# An antibody Fv against a deaminase immunity protein

The starting design is an antibody Fv that sits on the double-stranded DNA deaminase immunity protein of *Burkholderia cenocepacia*, holding it with the VH loops.

Target: MYADDFDGEIEIDEVDSLVEFLSRRPAFDANNFVLTFEESGFPQLNIFAKNDIAVVYYMDIGENFVSKGNSASGGTEKFYENKLGGEVDLSKDCVVSKEQMIEAAKQFFATKQRPEQLTWSEL

Starting design: VH: QVQLVQSGAEVKKPGASVKVSCKAFGYLFLNGHSHWVRQAPGQGLEWVGWISPLLDTTNYAQKFQGRVTMTRDTSISTAYMELSRLRSDDTAVYYCARPFPRRPISGEFAYWGQGTMVTVSS VL: DIQMTQSPSSVSASVGDRVTIACRASQSIGDGLNWYQQRPGKAPQLLIYAADNLHSGVPSRFSGSGSGTDFTLTINSLQPEDFATYYCQQDKGEPVTFGGGTKLEIK

Here is the predicted structure of the unmutated complex.
Amino acid sequence: MYADDFDGEIEIDEVDSLVEFLSRRPAFDANNFVLTFEESGFPQLNIFAKNDIAVVYYMDIGENFVSKGNSASGGTEKFYENKLGGEVDLSKDCVVSKEQMIEAAKQFFATKQRPEQLTWSEL
Amino acid sequence: QVQLVQSGAEVKKPGASVKVSCKAFGYLFLNGHSHWVRQAPGQGLEWVGWISPLLDTTNYAQKFQGRVTMTRDTSISTAYMELSRLRSDDTAVYYCARPFPRRPISGEFAYWGQGTMVTVSS
Amino acid sequence: DIQMTQSPSSVSASVGDRVTIACRASQSIGDGLNWYQQRPGKAPQLLIYAADNLHSGVPSRFSGSGSGTDFTLTINSLQPEDFATYYCQQDKGEPVTFGGGTKLEIK
Repeated sequence: MYADDFDGEIEIDEVDSLVEFLSRRPAFDANNFVLTFEESGFPQLNIFAKNDIAVVYYMDIGENFVSKGNSASGGTEKFYENKLGGEVDLSKDCVVSKEQMIEAAKQFFATKQRPEQLTWSEL
Repeated sequence: QVQLVQSGAEVKKPGASVKVSCKAFGYLFLNGHSHWVRQAPGQGLEWVGWISPLLDTTNYAQKFQGRVTMTRDTSISTAYMELSRLRSDDTAVYYCARPFPRRPISGEFAYWGQGTMVTVSS
Repeated sequence: DIQMTQSPSSVSASVGDRVTIACRASQSIGDGLNWYQQRPGKAPQLLIYAADNLHSGVPSRFSGSGSGTDFTLTINSLQPEDFATYYCQQDKGEPVTFGGGTKLEIK
């Protein structure tokens, strides 16, 4: 699996390596992960992570989704696209826990399909 | 096959505005930044900025701040660059460019549109 | 801003020659250097990314080397289609910046 973050791309062949990679926070207590199996870049997970929270996008041709959190609170949470910043405000309604994000990524690693362990909103 | 198709050539007078489009085919349009790069006749390449179609966020080179606006329409996989208060030194070919889909926020330009000539003359 | 200095600005060479083009960054950019070929009237095309990675479909006579501030594009055994303008570009910092270009002409 190709896995990209603030510090660049690696290949991941084992689930333990994936979990270790998803724990990385190189800047702003944050990261932005892109996980895919294909040179085409789809399907992919695009994950904004900060501390113990995340927002997860699943993207494929014609099928684009964002994670839906367990409770609506309104407002936004700040995330970062890259090591230099790239600040983005994402709805708190999309925020999931780090643990939920890791389990979704593990399911994507195993199945190459949209993780069923998250609730999703269509984009 | 990934393809970026741009709108046709434009001739403008000083003080006018121009809006250039870039439609993506065979690419996850939401996936990564759409960059804009210009080239004046006989000159080198100059970065204008980018838009994130997913996040609807932008970053512009300081030189263009206040004159450039980048937008997108996700329903037709199209990015736009609008440049206002045109002057003769804005005469250039304007390209859209995109990174590898696997590295959507990387800075290499793996795919380029064919270019749109914008001529500003009195 | 990170300034990119390319040299030479032009070079005259024959088919079969080896050509070396240099690019220097005003500060360290690690391996964040990309090379493009531009034929007259055409958009630029990616040749090399991350200093030394050959883009898919690019002939093996092209190679890149360097890190930090000093980078080199090498073309071994020039072919007729290689006569074009070449640009380096850094992607480590914003604004994204390009070298001034190197025009490769038939001798």

All structures and effects described here come from computation, not experiment. Numbering is sequential along each chain; binder residues are labelled VH or VL, and unlabelled residues belong to the target.

CDR-H1 lies against Phe42, Gln44 and Met59, and CDR-H2 covers Tyr57, Glu81 and Val88. From CDR-H3, VH Arg102 forms a salt bridge with Glu9.

## The VH loops

Round 1 makes VH L28W and L30N, where the first leucine rests on Phe42 and Met59 and the second on Asn64. Scoring the pair suggests much poorer binding. VH Trp28 keeps Phe42 and reaches the Asp60 loop but leaves Met59, while VH Asn30 only grazes the surface. Either added bulk or lost nonpolar contact could be responsible.

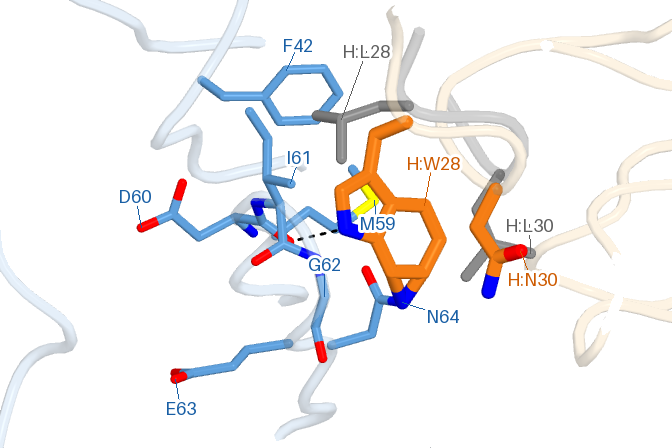
VH L28W and L30N near Phe42, Met59 and Asn64, with old side chains gray, new ones orange and target residues blue. Throughout, dashed lines are the polar contacts of just the one model drawn; the text goes by what most predictions agree on, which may be fewer bonds.

Round 2 combines VH L54I, T57I and I105H. The leucine contacts Tyr57 and Met59, the threonine skims Glu81 and Val88, and the isoleucine meets Glu81. Predicted engagement with the target fades. VH His105 gains hydrogen bonds around Asp4 and Asn32, and VH Ile57 packs more closely, but VH Ile54 loses Met59 and CDR-H1 contacts rearrange, perhaps outweighing those gains.

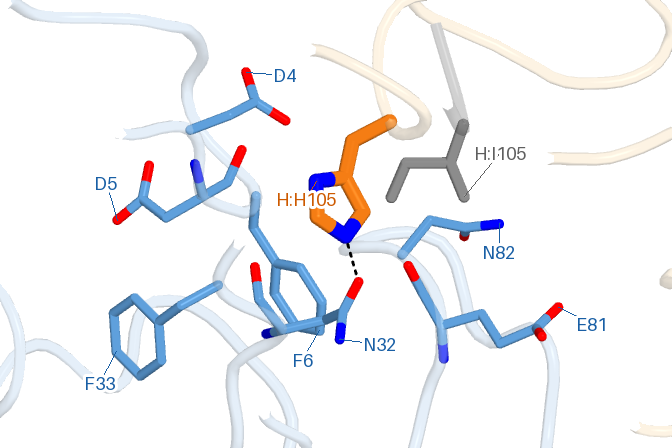
VH I105H with Asp4, Asp5, Asn32 and Glu81.

Round 3 tries VH F29N and H33Y. The phenylalanine has no steady contact, and the histidine hydrogen-bonds to Glu81. The modelled complex is far looser than with the current lead. VH Tyr33 still bonds to Glu81, but VH Asn31 loses Gln44 and VH Leu28 loses Met59, suggesting a distorted loop.

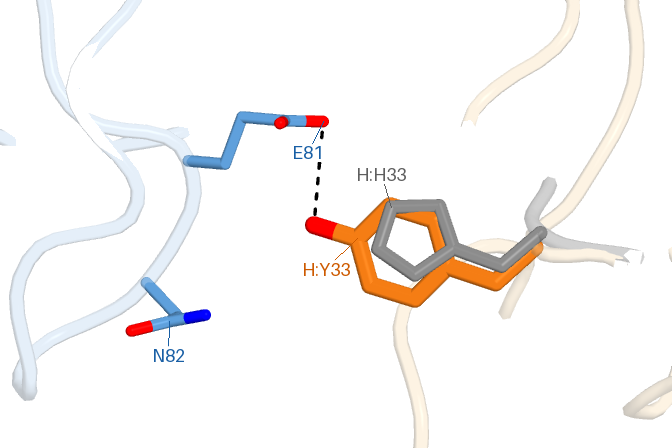
VH H33Y beside Glu81 and Asn82.

In round 4, VH N31W and W50I replace an asparagine bonded to Gln44 and a tryptophan brushing Glu81. If both are applied, binding is expected to drop sharply. VH Trp31 spreads over Phe42, Gln44 and Met59, possibly crowding VH Leu28 off Met59, and VH Ile50 makes no lasting contact.

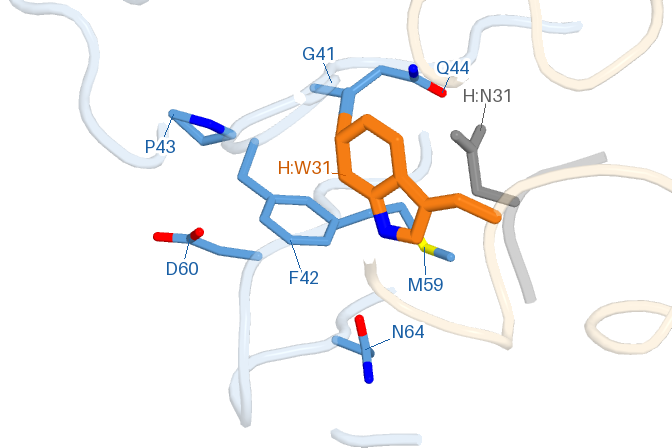
VH N31W with Phe42, Gln44 and Met59.

Round 5 introduces VH L54K, P101Q and R102K. The leucine touches Tyr57 and Met59, the proline Ser40, and the arginine Tyr2, Glu9 and Thr36. The computed call is that binding is far down. No reliable pose emerges to explain this, though lysine seems ill suited to the leucine's largely nonpolar site.

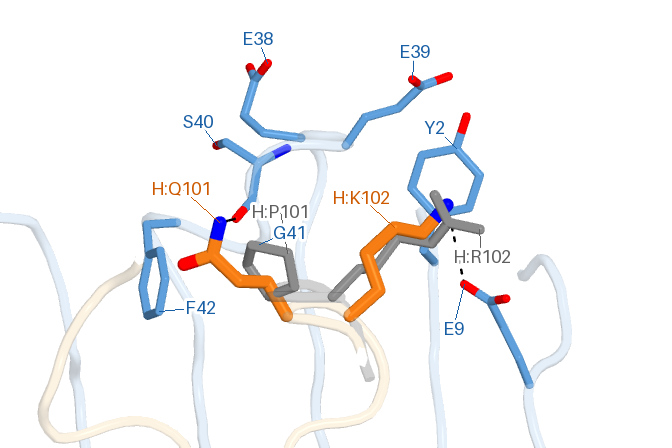
VH R102K and P101Q near Tyr2, Glu9 and Ser40.

Round 6 pairs VH N31Y and R103K, changing residues that meet Gln44 and Glu9, respectively. Scoring suggests much poorer binding. The pose is again uncertain, but together with round 4 this hints that rings fit badly at VH position 31.

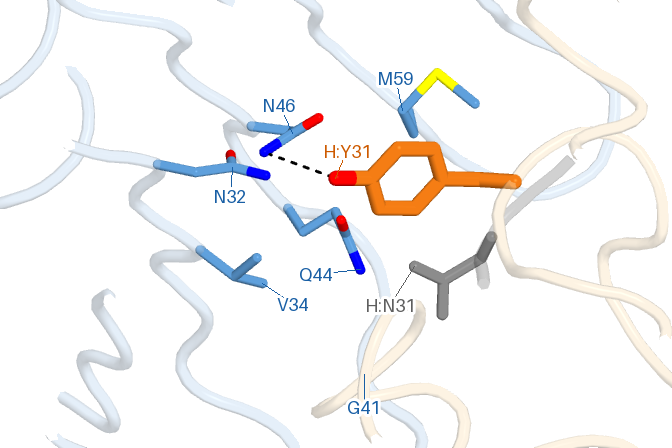
VH N31Y near Val34, Gln44 and Met59.

## The VL loops and their VH neighbours

Round 7 makes VL G32D and D91Y, at positions with no steady target contact. Predicted engagement intensifies, and this variant replaces the starting design as the current lead. Neither new residue makes steady contact in this model, so direct interactions do not explain the gain.

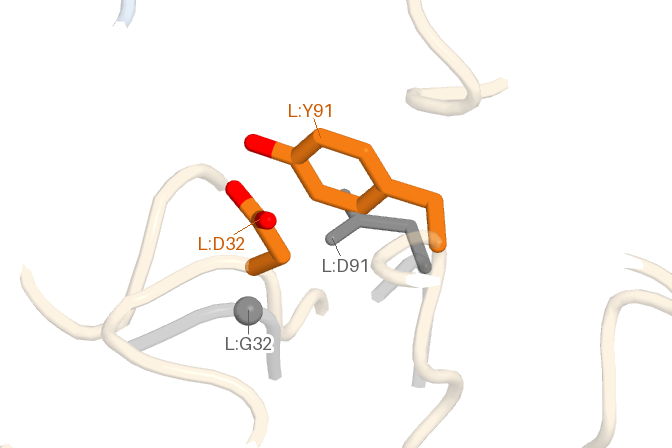
VL G32D and D91Y, with no target residue close enough to draw.

Round 8 tests VH L30Y, P101T and R102F. The leucine grazes Met59 and Asn64, the proline touches Ser40 and bonds through its backbone to Gln44, and the arginine meets Tyr2 and Glu9. The complex is predicted to be far looser. The pose is unresolved, but phenylalanine cannot supply the Glu9 salt bridge, a plausible cost.

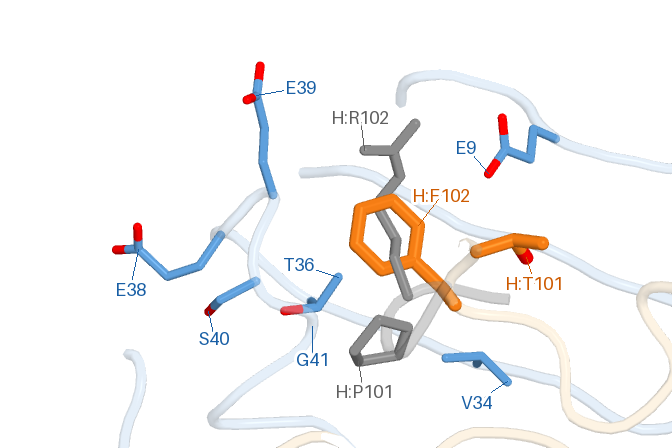
VH R102F and P101T near Glu9, Thr36 and Ser40.

Round 9 brings VH N31K and VL K92I. The asparagine bonds to Gln44, while the VL lysine sits near the similarly charged Lys83. With these applied, predicted binding goes down. The Fv docks differently, with VH Lys31 forming a salt bridge to Asp4. Any relief of repulsion apparently fails to compensate for leaving the original arrangement.

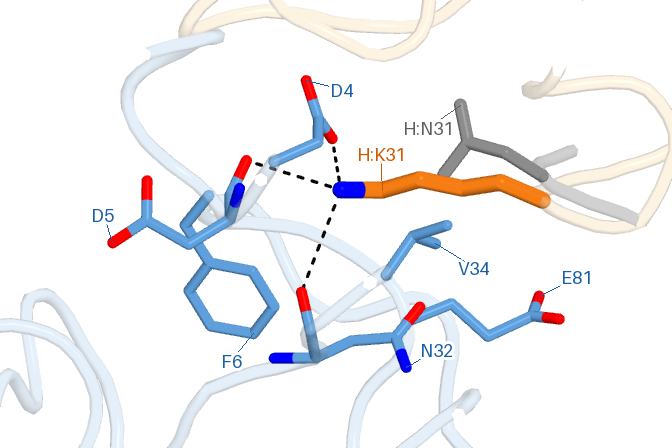
VH N31K near Asp4, Asp5 and Asn32, with the old binder laid onto the new pose.

## The Phe42 and Met59 patch

Round 10 makes VH L28N and N31V. The leucine lies on Phe42 and Met59, and the asparagine bonds to Gln44. Scoring suggests better binding, and both mutations join the current lead. VH Asn28 keeps Phe42 while hydrogen-bonding to Asn64 and the Asp60 backbone, and VH Val31 nestles against Phe42, Gln44 and Met59. The exchange seems to put a compact hydrophobe on the patch and a polar group at its rim.

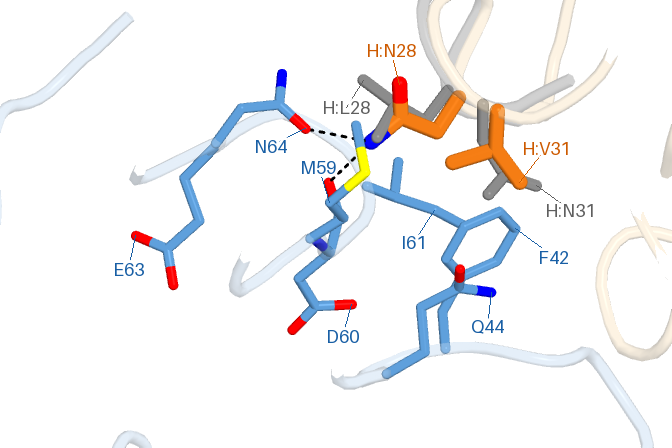
VH L28N and N31V with Phe42, Met59, Asp60 and Asn64.

## Around Leu84 and Val88

Round 11 tries VH G107F and VL E94L, where neither old residue steadily touches the target. Predicted engagement intensifies slightly, and both are kept. The new side chains meet Leu84, and VH Phe107 also reaches Asn82, probably adding a modest hydrophobic extension to the interface.

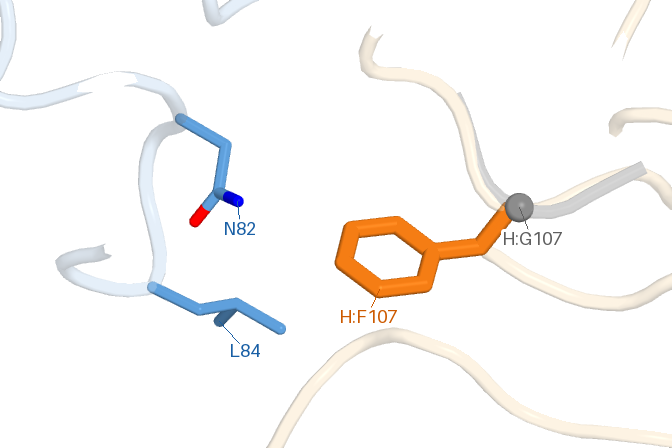
VH G107F beside Asn82 and Leu84.

Round 12 combines VH H33N, VH L55H and VL G93S. The histidine bonds to Glu81; the leucine contacts Phe48, Glu81, Val88 and Leu90; the glycine skims Leu84. The modelled complex is tighter, making this the current lead. VH Asn33 preserves the Glu81 bond, VH His55 lies against Phe48, Tyr57 and Val88, and VL Ser93 stays peripheral. A ring among aromatic neighbours may help, though no mutation is tested alone.

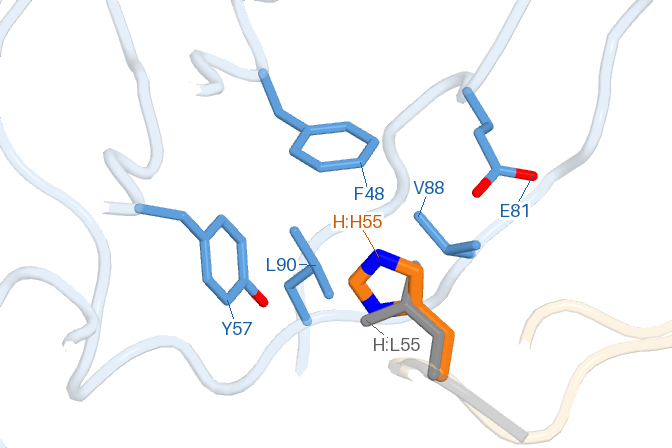
VH L55H among Phe48, Tyr57 and Val88.

## The acidic patch and the Phe42 rim

Round 13 makes VH N28G and R103K. The asparagine bonds to Asp60 and Asn64, and the arginine now forms a salt bridge with Asp4. If both are applied, binding is expected to dip slightly. VH Gly28 loses the hydrogen bonds, and VH Lys103 touches Asp4 and Glu9 without the bridge; either loss could account for the dip.

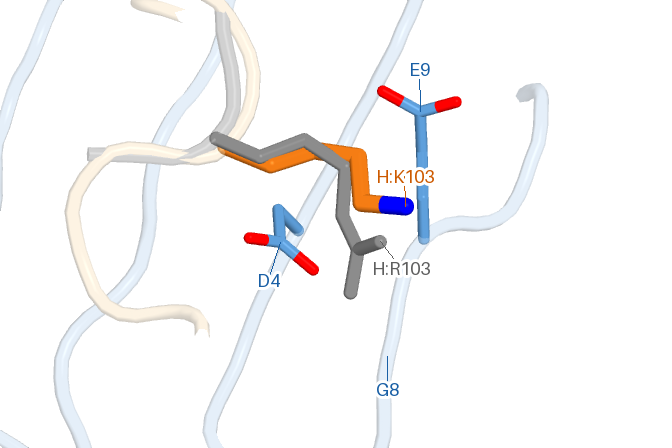
VH R103K near Asp4 and Glu9.

Round 14 introduces VH P101Q, R102N and P104F. The first proline meets Phe42 and Gln44, the arginine pairs with Glu9, and the second proline rests on Val34. The call is that predicted binding is far down. VH Asn102 bonds to the Ser40 backbone and VH Phe104 reaches Phe48 and Tyr57, but these gains seemingly cannot replace the salt bridge and the prolines' rigidity.

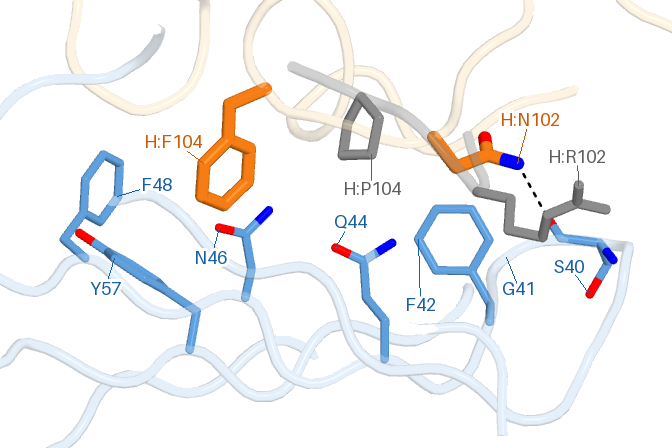
VH R102N and P104F with Ser40, Gln44, Phe48 and Tyr57.

Round 15 pairs VH N28Y and R102S, replacing the partner of Asp60 and Asn64 and the partner of Glu9. Scoring suggests much poorer binding. VH Tyr28 keeps the bond to Asn64 but not to Asp60. VH Ser102 only brushes its surroundings, probably because it has neither arginine's reach nor its charge.

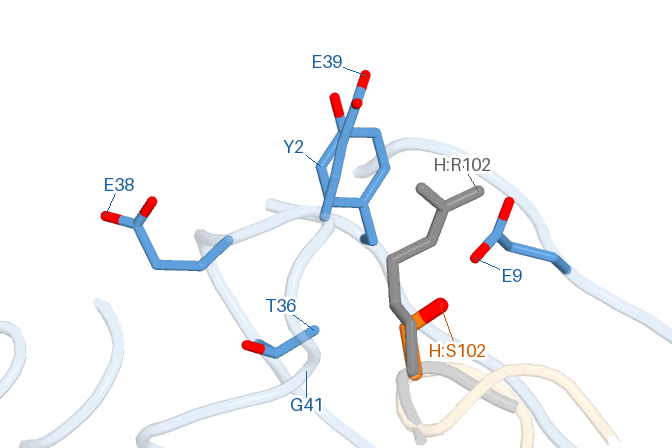
VH R102S near Tyr2, Glu9 and Thr36.

## Met59 and Glu81

Round 16 makes VH V31T and S52N. The valine contacts Phe42 and Met59, and the serine bonds to Glu81. Predicted engagement fades. Both replacements keep those contacts, so the cause is unclear; burying threonine's hydroxyl may be costly, and VH Leu30 also slips off Met59.

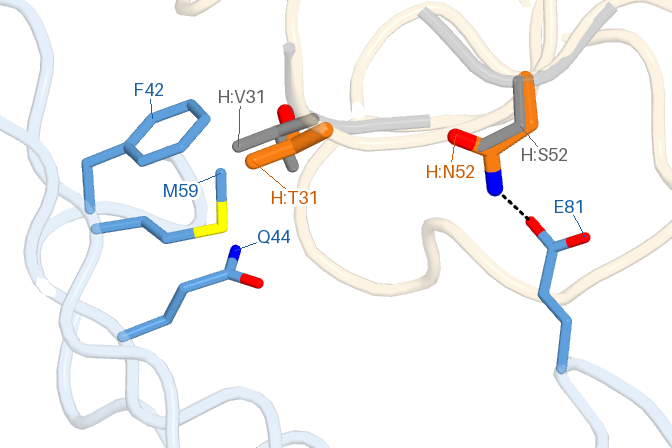
VH V31T and S52N with Phe42, Met59 and Glu81.

## The whole interface

The best design is the round 12 variant, predicted to bind far better than the start. It carries VH L28N, N31V, H33N, L55H and G107F, with VL G32D, D91Y, G93S and E94L.

Final design: VH: QVQLVQSGAEVKKPGASVKVSCKAFGYNFLVGNSHWVRQAPGQGLEWVGWISPLHDTTNYAQKFQGRVTMTRDTSISTAYMELSRLRSDDTAVYYCARPFPRRPISFEFAYWGQGTMVTVSS VL: DIQMTQSPSSVSASVGDRVTIACRASQSIGDDLNWYQQRPGKAPQLLIYAADNLHSGVPSRFSGSGSGTDFTLTINSLQPEDFATYYCQQYKSLPVTFGGGTKLEIK

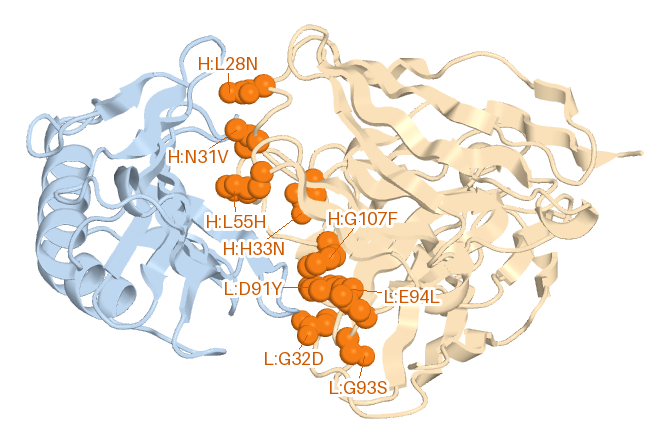
The final complex, with the target pale blue, the binder pale orange and side chains that differ from the start as orange spheres.

The predictions favor arginines at VH 102 and 103, facing Glu9 and Asp4. Every variant replacing VH Arg102 fares far worse, even with lysine, although each also carries other mutations. Around Phe42 and Met59, they favor compact nonpolar side chains at VH 30 and 31, bordered by a hydrogen-bonding asparagine at VH 28.

Elsewhere, the favored design offers Glu81 small polar partners at VH 33 and 52, sets VH Leu54 and VH His55 against Tyr57, and covers Leu84 with hydrophobes at VH 107 and VL 94. In the final model, Lys83 forms a salt bridge with VL Asp32 and rests against VL Tyr91.

Since mutations always come in groups, the cautions are inferences: avoid large aromatics at VH 28 and 31, lysine at VH 31, and CDR-H3 changes that remove VH Arg102 or the nearby prolines.